Designing a Helical Minibinder Against an NrdR-Like Protein

The target is a bacterial protein containing an N-terminal domain like that of the transcriptional repressor NrdR.

Target sequence: MVCIQCGQNTQVFNSRPQKRFNKIWRRRRCTACKSVFTTVESALYDELWLIETHNKRLKPFSRDKLFLSIHSSLGHRKTATADAGALCDTIIKKLVPHVSGGKLKSSDIIKSTEVALNRFDKLASAHYRAHHS

Starting binder sequence: QSRKEAYIEFIEQAIKEVKDPDAVKELKKIQKKIERSDDPDEMKRLGRQARDIAFEAIRAANA

The two are predicted to dock like this:
């Protein structure tokens, strides 16, 4: 990993796993300019998971599409962008047991999203349900 | 039907949270239109209208 400021070599000096979300947080220091920055290692579910629709078509999973669907229900919140990001992580974690042979049913995604939204913001959950039923 | 019920549930929850009385009045008008509608495209349009009114009113109150 090269320095994000000057492009020279860097070294990891601290690593912290976020086991709940299957991520690794790392602190890095540039050997040349001494800049410090953070990197996160995580899985790329977008290349591994396929969504099976009710008509049995397969579409690739997209975290960005999940984020946008959640964010559209949070328009009343000042923190909507940060909230949608955190909810994505929670929902993806909860979807793992529902994956079979790399496939997810779209109904499982909708249900898990409804549940997570309902625990977080009831108006958001009601909106999501009205637009994804 | 279940979609109509979901739009009505959204409006009921929004009315609990919206404080602006003009916005509440508009939401109640939209609710009545949805209750009487048999057209899914009309209900979808009314649902978006209700969302826009509710979200803007709540966001403005918290600005």
């Amino acid at each position: 990993m090269v320095c994000i400021q000057c492009g020279q070599n860097t070294q990891v000096f601290n690593s912290r796993p976020q086991k709940r979300f299957n991520k690794i947080w790392r602190r890095r220091r540039c050997t040349a300019c001494k800049s410090v920055f953070t990197t996160v290692e995580s899985a790329l579910y977008d290349e591994l998971w396929l969504i099976e629709t009710h008509n049995k078509r397969l579409k690739p999973f997209s975290r960005d599409k999940l984020f946008l669907s959640i964010h559209s229900s949070l328009g009343h919140r000042k923190t909507a962008t940060a909230d949608a990001g955190a909810l994505c992580d929670t929902i993806i974690k909860k979807l793992v047991p529902h994956v079979s042979g790399g496939k997810l049913k779209s109904s499982d995604i909708i249900k898990s999203t409804e549940v997570a939204l309902n625990r977080f913001d009831k108006l958001a959950s009601a909106h999501y349900r009205a637009h994804h039923s | 039907q279940s979609r109509k019920e979901a739009y009505i549930e959204f409006i009921e929850q929004a009315i609990k949270e919206v404080k602006d009385p003009d916005a509440v009045k508009e939401l109640k008008k939209i609710q009545k239109k949805i209750e009487r509608s048999d057209d899914p495209d009309e209900m979808k349009r009314l649902g978006r209208q209700a969302r826009d009114i509710a979200f803007e009113a709540i966001r403005a109150a918290n600005a």

The binding site has two parts. One is a helical stretch near the target's C-terminus that presents Lys122, Leu123, Ala126, His127, Arg129, Ala130 and His131, followed by the terminal Ser133. The other runs from Ser72 and Ser73, in a helix, into the loop from Leu74 to Lys78.

The 63-residue binder meets this site with its first and third helices. At the start, its Phe10 rests on the target's Leu123, Ala126 and His127, while its Phe55 spans both parts of the site. Each trial makes a pair of substitutions in the baseline, the best design so far. All structures and outcomes here are model-based predictions, and none has been tested experimentally.

Trial 1 changes Ala14 to Arg in helix 1 and Asn62 to Glu in helix 3. In simulations of the complex, the variant is predicted to bind far less favorably than the baseline. Ala14 originally grazes the target's Leu123, and Asn62 its Lys78, but the variant has no reliable pose from which to read new contacts. A long, charged arginine may fit poorly beside the leucine, although the glutamate could also be responsible. Both substitutions are discarded.

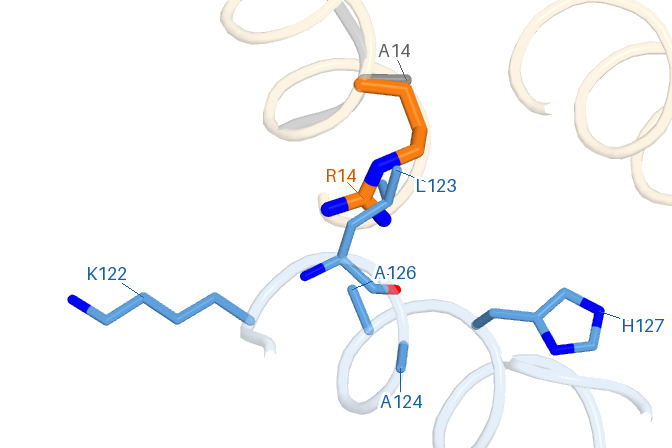
Ala14 to Arg, with the variant laid onto the earlier pose near target Leu123, Ala126 and His127; the old side chain is gray, the new one orange and the target's residues blue. Each close-up shows one of several predicted models, with close polar atoms joined by dashes; the discussion ignores those that don't recur across predictions.

Trial 2 changes Ala6 to Phe in helix 1 and Arg59 to Ser in helix 3. Benchmarked against the baseline, the variant ranks far lower for predicted binding. The binder adopts a different pose. Where Ala6 sits against the target's Ala130, Phe6 lies on its Pro60, Ser62 and Lys65, and position 59 trades a light touch on the target's Gly75 and His76 for one on Thr81. The ring may be too bulky for the original site, or the arginine may help hold the pose. Neither change is kept.

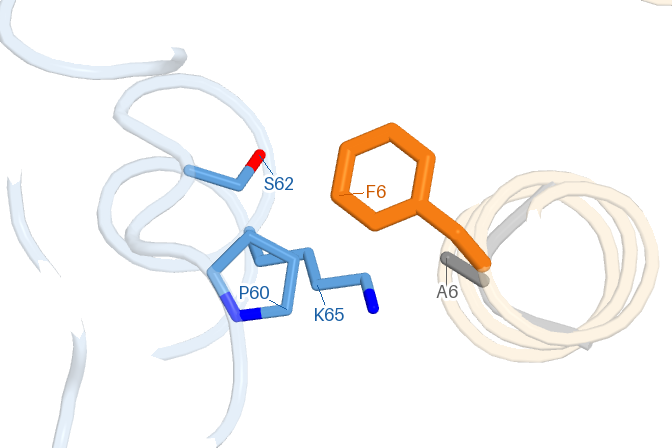
Ala6 to Phe, with the old binder laid onto the new pose, beside target Pro60, Ser62 and Lys65.

Trial 3 changes Tyr7 to Lys and Glu17 to Asp, both in helix 1. Predicted binding with this pair improves. Tyr7 leans on the target's Ala130, whereas Lys7 forms a hydrogen bond to that residue's backbone. The shorter Asp17 largely withdraws from the target's Leu123, and the binder's Arg3 now packs against the terminal serine. Lysine may suit the end of the target helix, where backbone carbonyls are available, and drawing an acid away from a leucine may also help. Both substitutions enter the baseline.

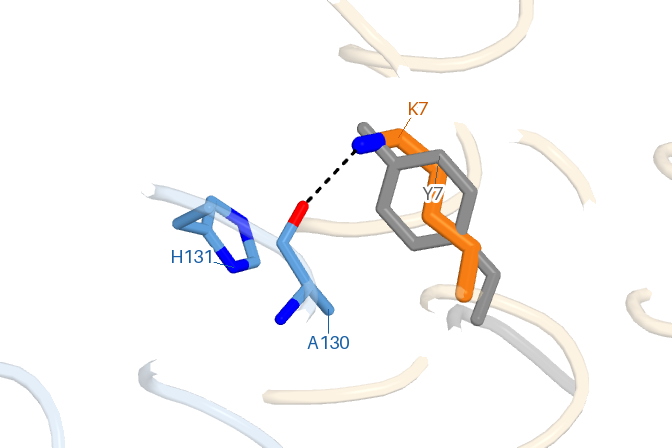
Tyr7 to Lys beside target Ala130 and His131.

Trial 4 changes Arg3 to Pro in helix 1 and Gly47 to Phe in helix 3. With these in place, predicted binding rises. Gly47 has no side chain and scarcely reaches the target's His131, but Phe47 covers its His127, Ala130 and His131. Pro3 keeps the contact with the target's Ser133, while Lys7 loses its hydrogen bond. Filling the space above position 47 is a plausible source of the gain, though proline, which is well tolerated at the start of a helix, may contribute. Both are carried forward.

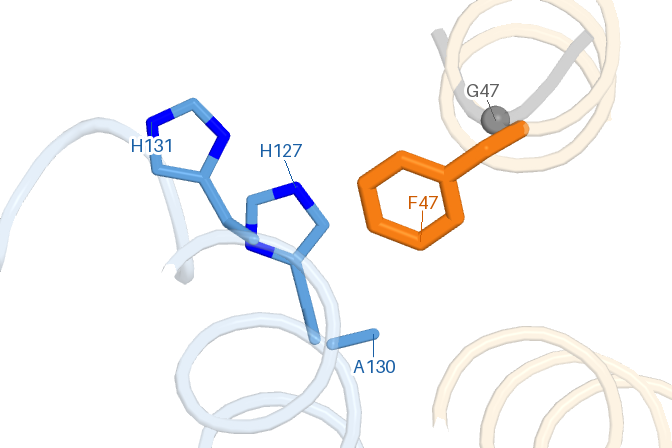
Gly47 to Phe beside target His127, Ala130 and His131.

Trial 5 changes Arg51 to Ala in helix 3 and Ala63 to Gln at the binder's C-terminus. The variant is predicted to bind about as favorably as the baseline. Alanine gives up most of the arginine's packing on the target's His127, while Lys7 regains its bond to the backbone of target Ala130. Position 63 only brushes the target's Lys78 in either form. The arginine contact appears dispensable, or is offset by the restored bond. The baseline is unchanged.

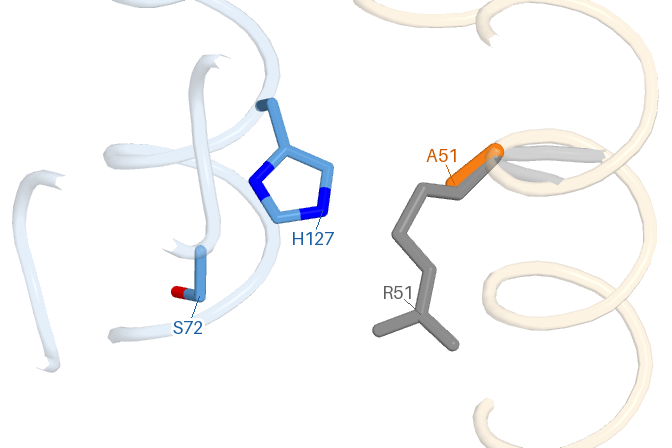
Arg51 to Ala beside target Ser72 and His127.

Trial 6 changes Asp41 to Arg in helix 3 and Ala63 to Gln. The variant ranks about equally with the baseline for predicted binding. Position 41 makes no lasting contact with the target before or after, which probably explains why reversing its charge matters so little. Gln63, like the alanine, merely skims the target's Lys78. Neither is adopted.

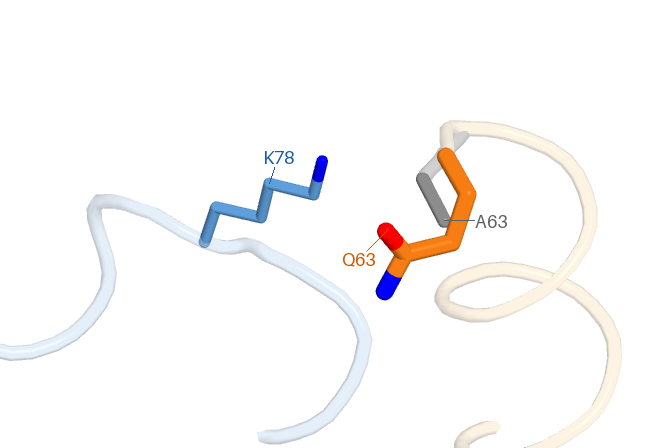
Ala63 to Gln beside target Lys78.

Trial 7 changes Gln1 to Asn at the N-terminus and Arg51 to Ala. Predicted binding holds. Asn1 loses the faint contact that glutamine makes with the target's Arg129. Ala51 again pulls back from the target's His127, and the Lys7 hydrogen bond again returns. The same result with a different partner strengthens the inference that position 51 can do without a long side chain. The baseline stands.

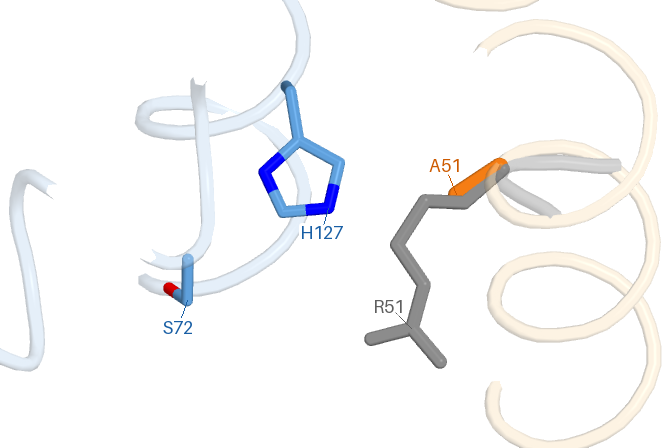
Arg51 to Ala, with target Ser72 and His127 drawn.

Trial 8 changes Ala60 to Arg in helix 3 and Ala63 to Gln. With these in place, computed binding stays level. Neither alanine nor arginine at position 60 engages the target steadily, and position 63 remains at the fringe of the target's Lys78. Longer polar side chains seem to find no useful partner here, and the pair is set aside.

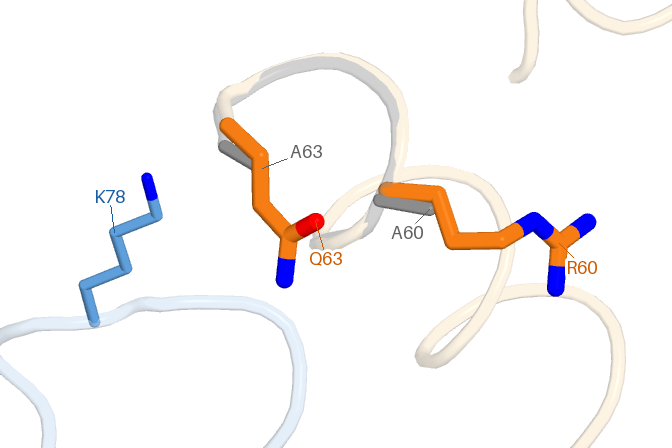
Ala60 to Arg and Ala63 to Gln, shown with target Lys78.

Trial 9 changes Ala6 to Leu in helix 1 and Pro40 to Ala in helix 3. From simulations, the variant is expected to bind about as well as the baseline. Leu6 keeps the contact with the target's Ala130 and extends it to Arg129, while position 40 stays clear of the target. Position 6 evidently has room for more than a methyl group, but the added contact brings no clear benefit. Neither change is retained.

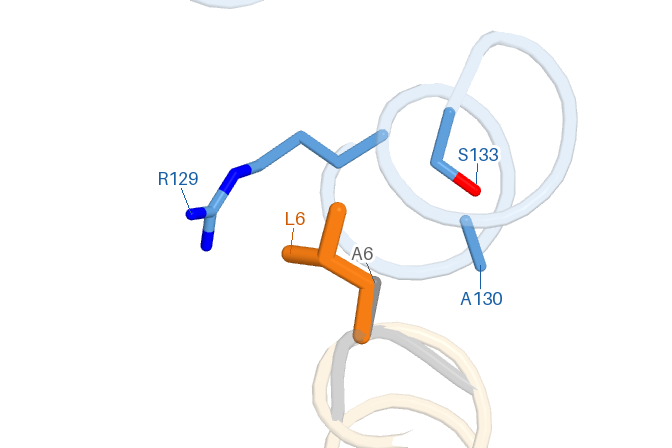
Ala6 to Leu beside target Arg129, Ala130 and Ser133.

Trial 10 changes Ala6 to Leu and, in helix 3, Ile53 to Val. Against the baseline, the variant ranks about the same for predicted binding. Leu6 once more lies across the target's Arg129 and Ala130, and neither residue at position 53 has a steady target contact. The leucine again looks tolerated without being useful, so the baseline remains.

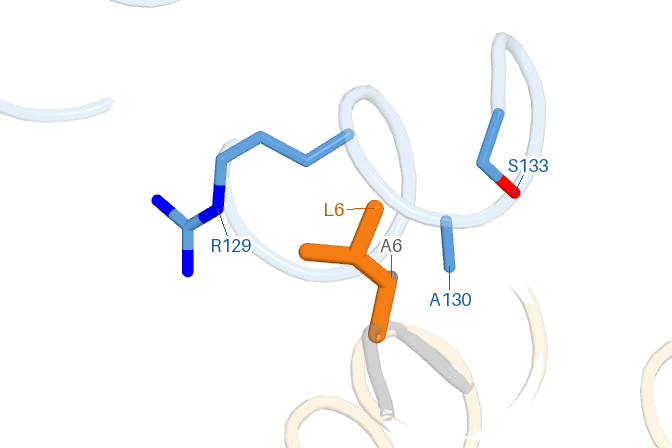
Ala6 to Leu, with target Arg129, Ala130 and Ser133 drawn.

Trial 11 changes Ala6 to Val and Phe47 to Glu. Modelled binding holds. Val6 reaches the target's Arg129 and Ser133 as well as Ala130. Glu47 gives up the ring's packing on target His127, but still lies on Ala130 and His131 and hydrogen bonds to the His131 backbone. Meanwhile, the binder's Lys7 packs on target Ala130 and bonds to its backbone and to Ser133. Position 47 therefore need not be aromatic in this setting, perhaps because polar contacts replace the lost packing. The pair is not carried forward.

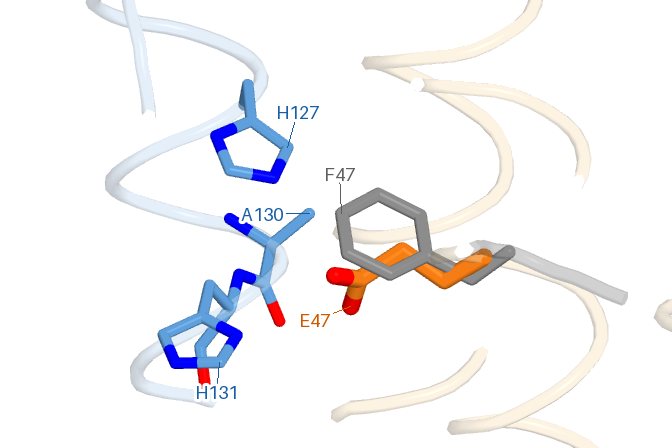
Phe47 to Glu beside target His127, Ala130 and His131.

Trial 12 changes Phe10 to Leu and Arg59 to Ile. With these in place, predicted binding falls sharply. In the baseline, Phe10 covers the target's Leu123, Ala126 and His127, and Arg59 lies against its His76. The variant cannot be placed on the target with confidence. Leucine may fail to fill the space of the flat ring, and a short, branched isoleucine may serve the loop poorly, but the two effects cannot be separated. Both are rejected.

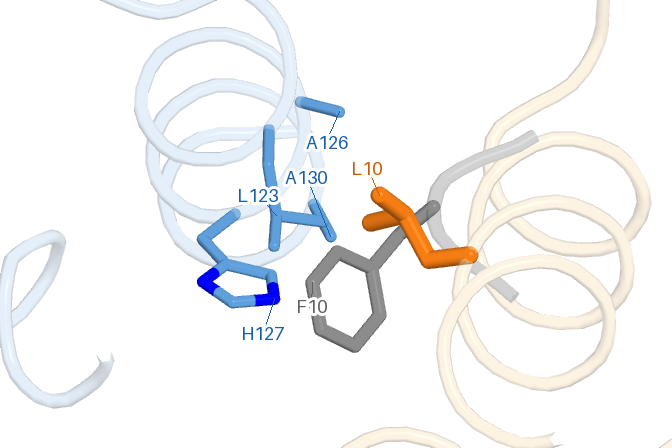
Phe10 to Leu beside target Leu123, Ala126, His127 and Ala130.

Trial 13 changes Pro3 to Ser and Arg51 to Leu. The variant is predicted to bind less favorably than the baseline. Ser3 retains little of the proline's contact with the target's Ser133, while Leu51 packs on its His127 as arginine does. Elsewhere, Phe47 loses its packing on target His131, and Arg59 gains a hydrogen bond to the backbone of target Gly75. Since alanine is tolerated at position 51, loss of the arginine alone is an unlikely cause. Losing the proline, or a disturbance of Phe47 by the neighboring leucine, fits better. The baseline is kept.

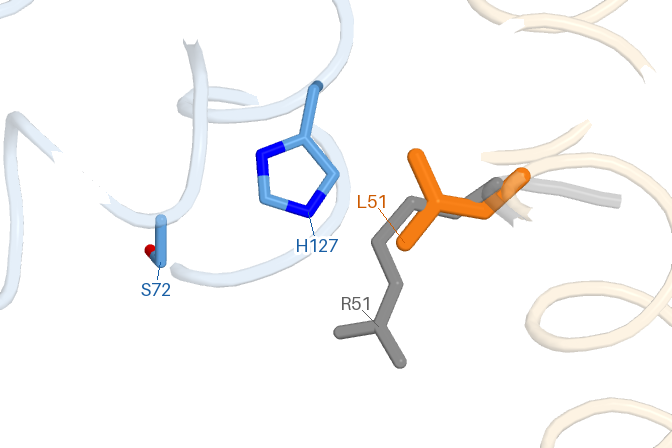
Arg51 to Leu beside target Ser72 and His127.

Trial 14 changes Phe10 to Val and Phe55 to His. Benchmarked against the baseline, the variant ranks far lower for predicted binding. Val10 touches the target's His127 and Ala130 but leaves Leu123 and Ala126. His55 still packs on the target's Ser73, Gly75 and His76, and hydrogen bonds to the Gly75 backbone and to His127, yet it too loses Leu123. The binder's Lys7 gains contacts at the target's C-terminus, but its Ala6 comes off target Ala130, and its Gln13 off Lys122 and Leu123. The new hydrogen bonds apparently cannot make up for uncovering the hydrophobic leucine. Both substitutions are dropped.

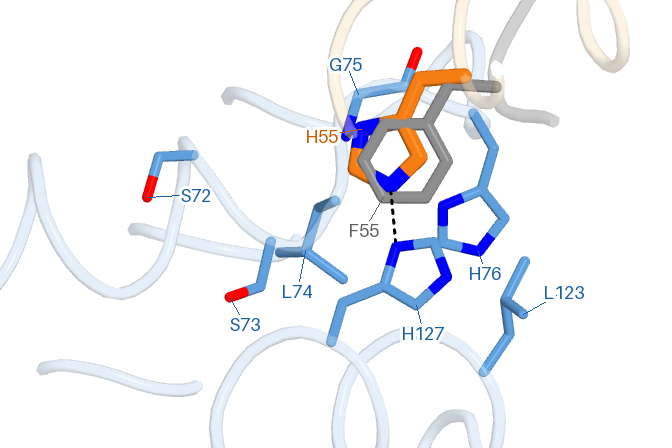
Phe55 to His beside target Ser73, Gly75, His76, Leu123 and His127.

Trial 15 changes Glu9 to Ala in helix 1 and Lys44 to Arg in helix 3. Predicted binding with the pair is essentially unchanged. Ala9 gives up the salt bridge to the target's Arg129, and position 44 has no persistent target contact either way. Salt bridges exposed to water often contribute little, which may be the case here. The baseline is unaltered.

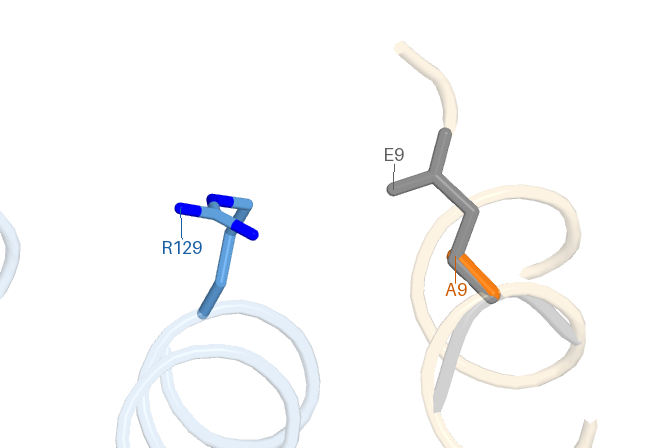
Glu9 to Ala beside target Arg129.

Trial 16 changes Lys7 to Arg and Glu9 to Gln. With these in place, computed binding stays level. Lys7 lightly touches the target's Ala130 and Ser133, and Arg7 only Ala130. The uncharged Gln9 reduces the salt bridge with target Arg129 to a glancing contact. Either basic residue seems to serve at position 7, and the charge at position 9 again seems optional. Neither change is taken up.

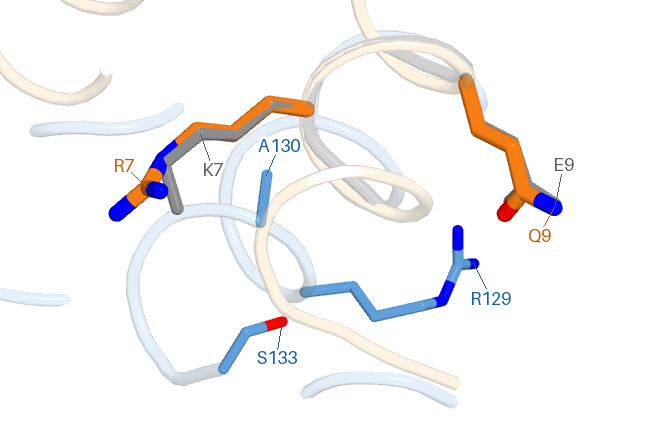
Lys7 to Arg and Glu9 to Gln beside target Arg129, Ala130 and Ser133.

Trial 17 changes Ala6 to Arg and Glu9 to Gln. In simulations, the variant is predicted to bind about as favorably as the baseline. Arg6 keeps the contact with the target's Ala130 and adds Ser133, while Gln9 again forgoes the salt bridge to its Arg129. Because so large a residue fits at position 6, size alone is unlikely to explain trial 2, where the rigid ring or the accompanying Ser59 may be at fault. The baseline stays.

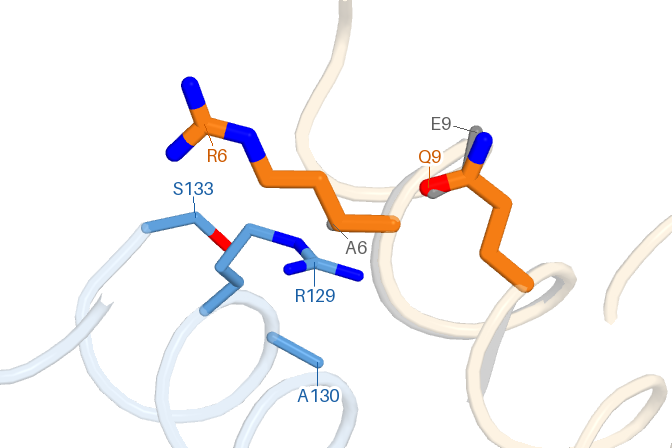
Ala6 to Arg and Glu9 to Gln beside target Arg129, Ala130 and Ser133.

Trial 18 changes Arg59 to Lys and Ala63 to Val. The variant ranks about level with the baseline for predicted binding. Lys59 preserves the packing on the target's His76 and extends it to Lys78, which Val63, like alanine, hardly reaches. Lysine probably stands in for arginine because both are long, flexible and basic. The pair is not adopted.

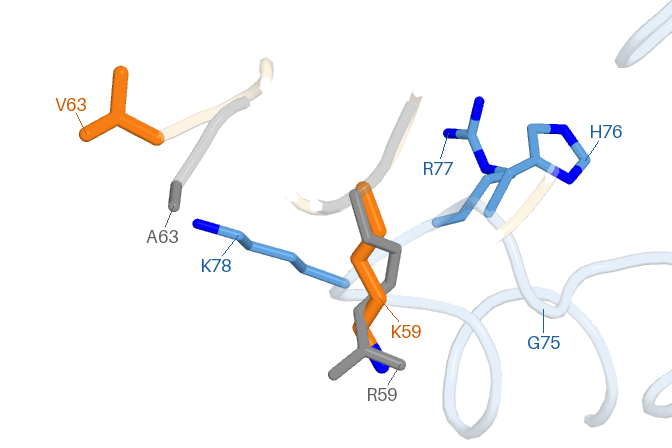
Arg59 to Lys and Ala63 to Val beside target Gly75, His76, Arg77 and Lys78.

The best design overall comes from trial 4 and carries Arg3 to Pro, Tyr7 to Lys, Glu17 to Asp and Gly47 to Phe. It is predicted to bind far better than the starting design, and its interface is modelled with confidence.

Final binder sequence: QSPKEAKIEFIEQAIKDVKDPDAVKELKKIQKKIERSDDPDEMKRLFRQARDIAFEAIRAANA

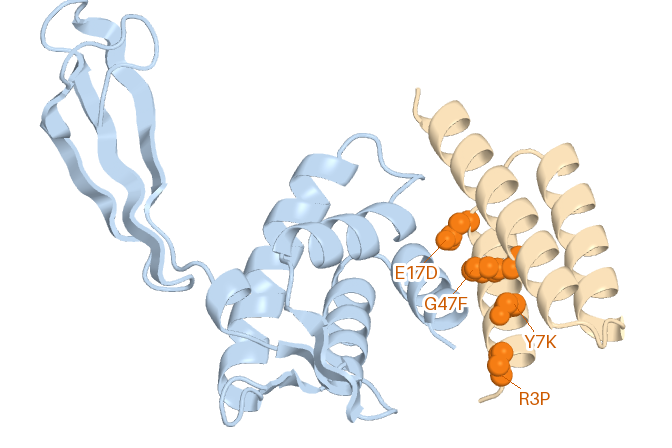
The whole final complex, with the target pale blue, the binder pale orange and the side chains that differ from the start as orange spheres.

For this target, the predictions favor a binder that covers Leu123 and His127 with aromatic side chains at its positions 10 and 55, supported by Gln13 against the target's Lys122 and Leu123. They also favor a side chain at position 47 that reaches the target's Ala130 and His131, with phenylalanine the one retained. Along the target's loop, the binder's Ile58 and a long basic residue at position 59 rest on His76, and the backbone of its Asn62 bonds to Lys78. Near the target's C-terminus, the favored choices are proline at binder position 3 and lysine or arginine at position 7. Binder positions 6, 9 and 63 accept several residues, and position 51 tolerates alanine.

The predictions argue against shrinking Phe10, making Phe55 polar, or putting serine or isoleucine at position 59. They also argue against phenylalanine at position 6, Arg14 together with Glu62, and Ser3 together with Leu51. Each of these cautions rests on paired substitutions, so no single change is proven responsible. Overall, the predictions favor keeping the hydrophobic center of the site covered over adding contacts at its rim.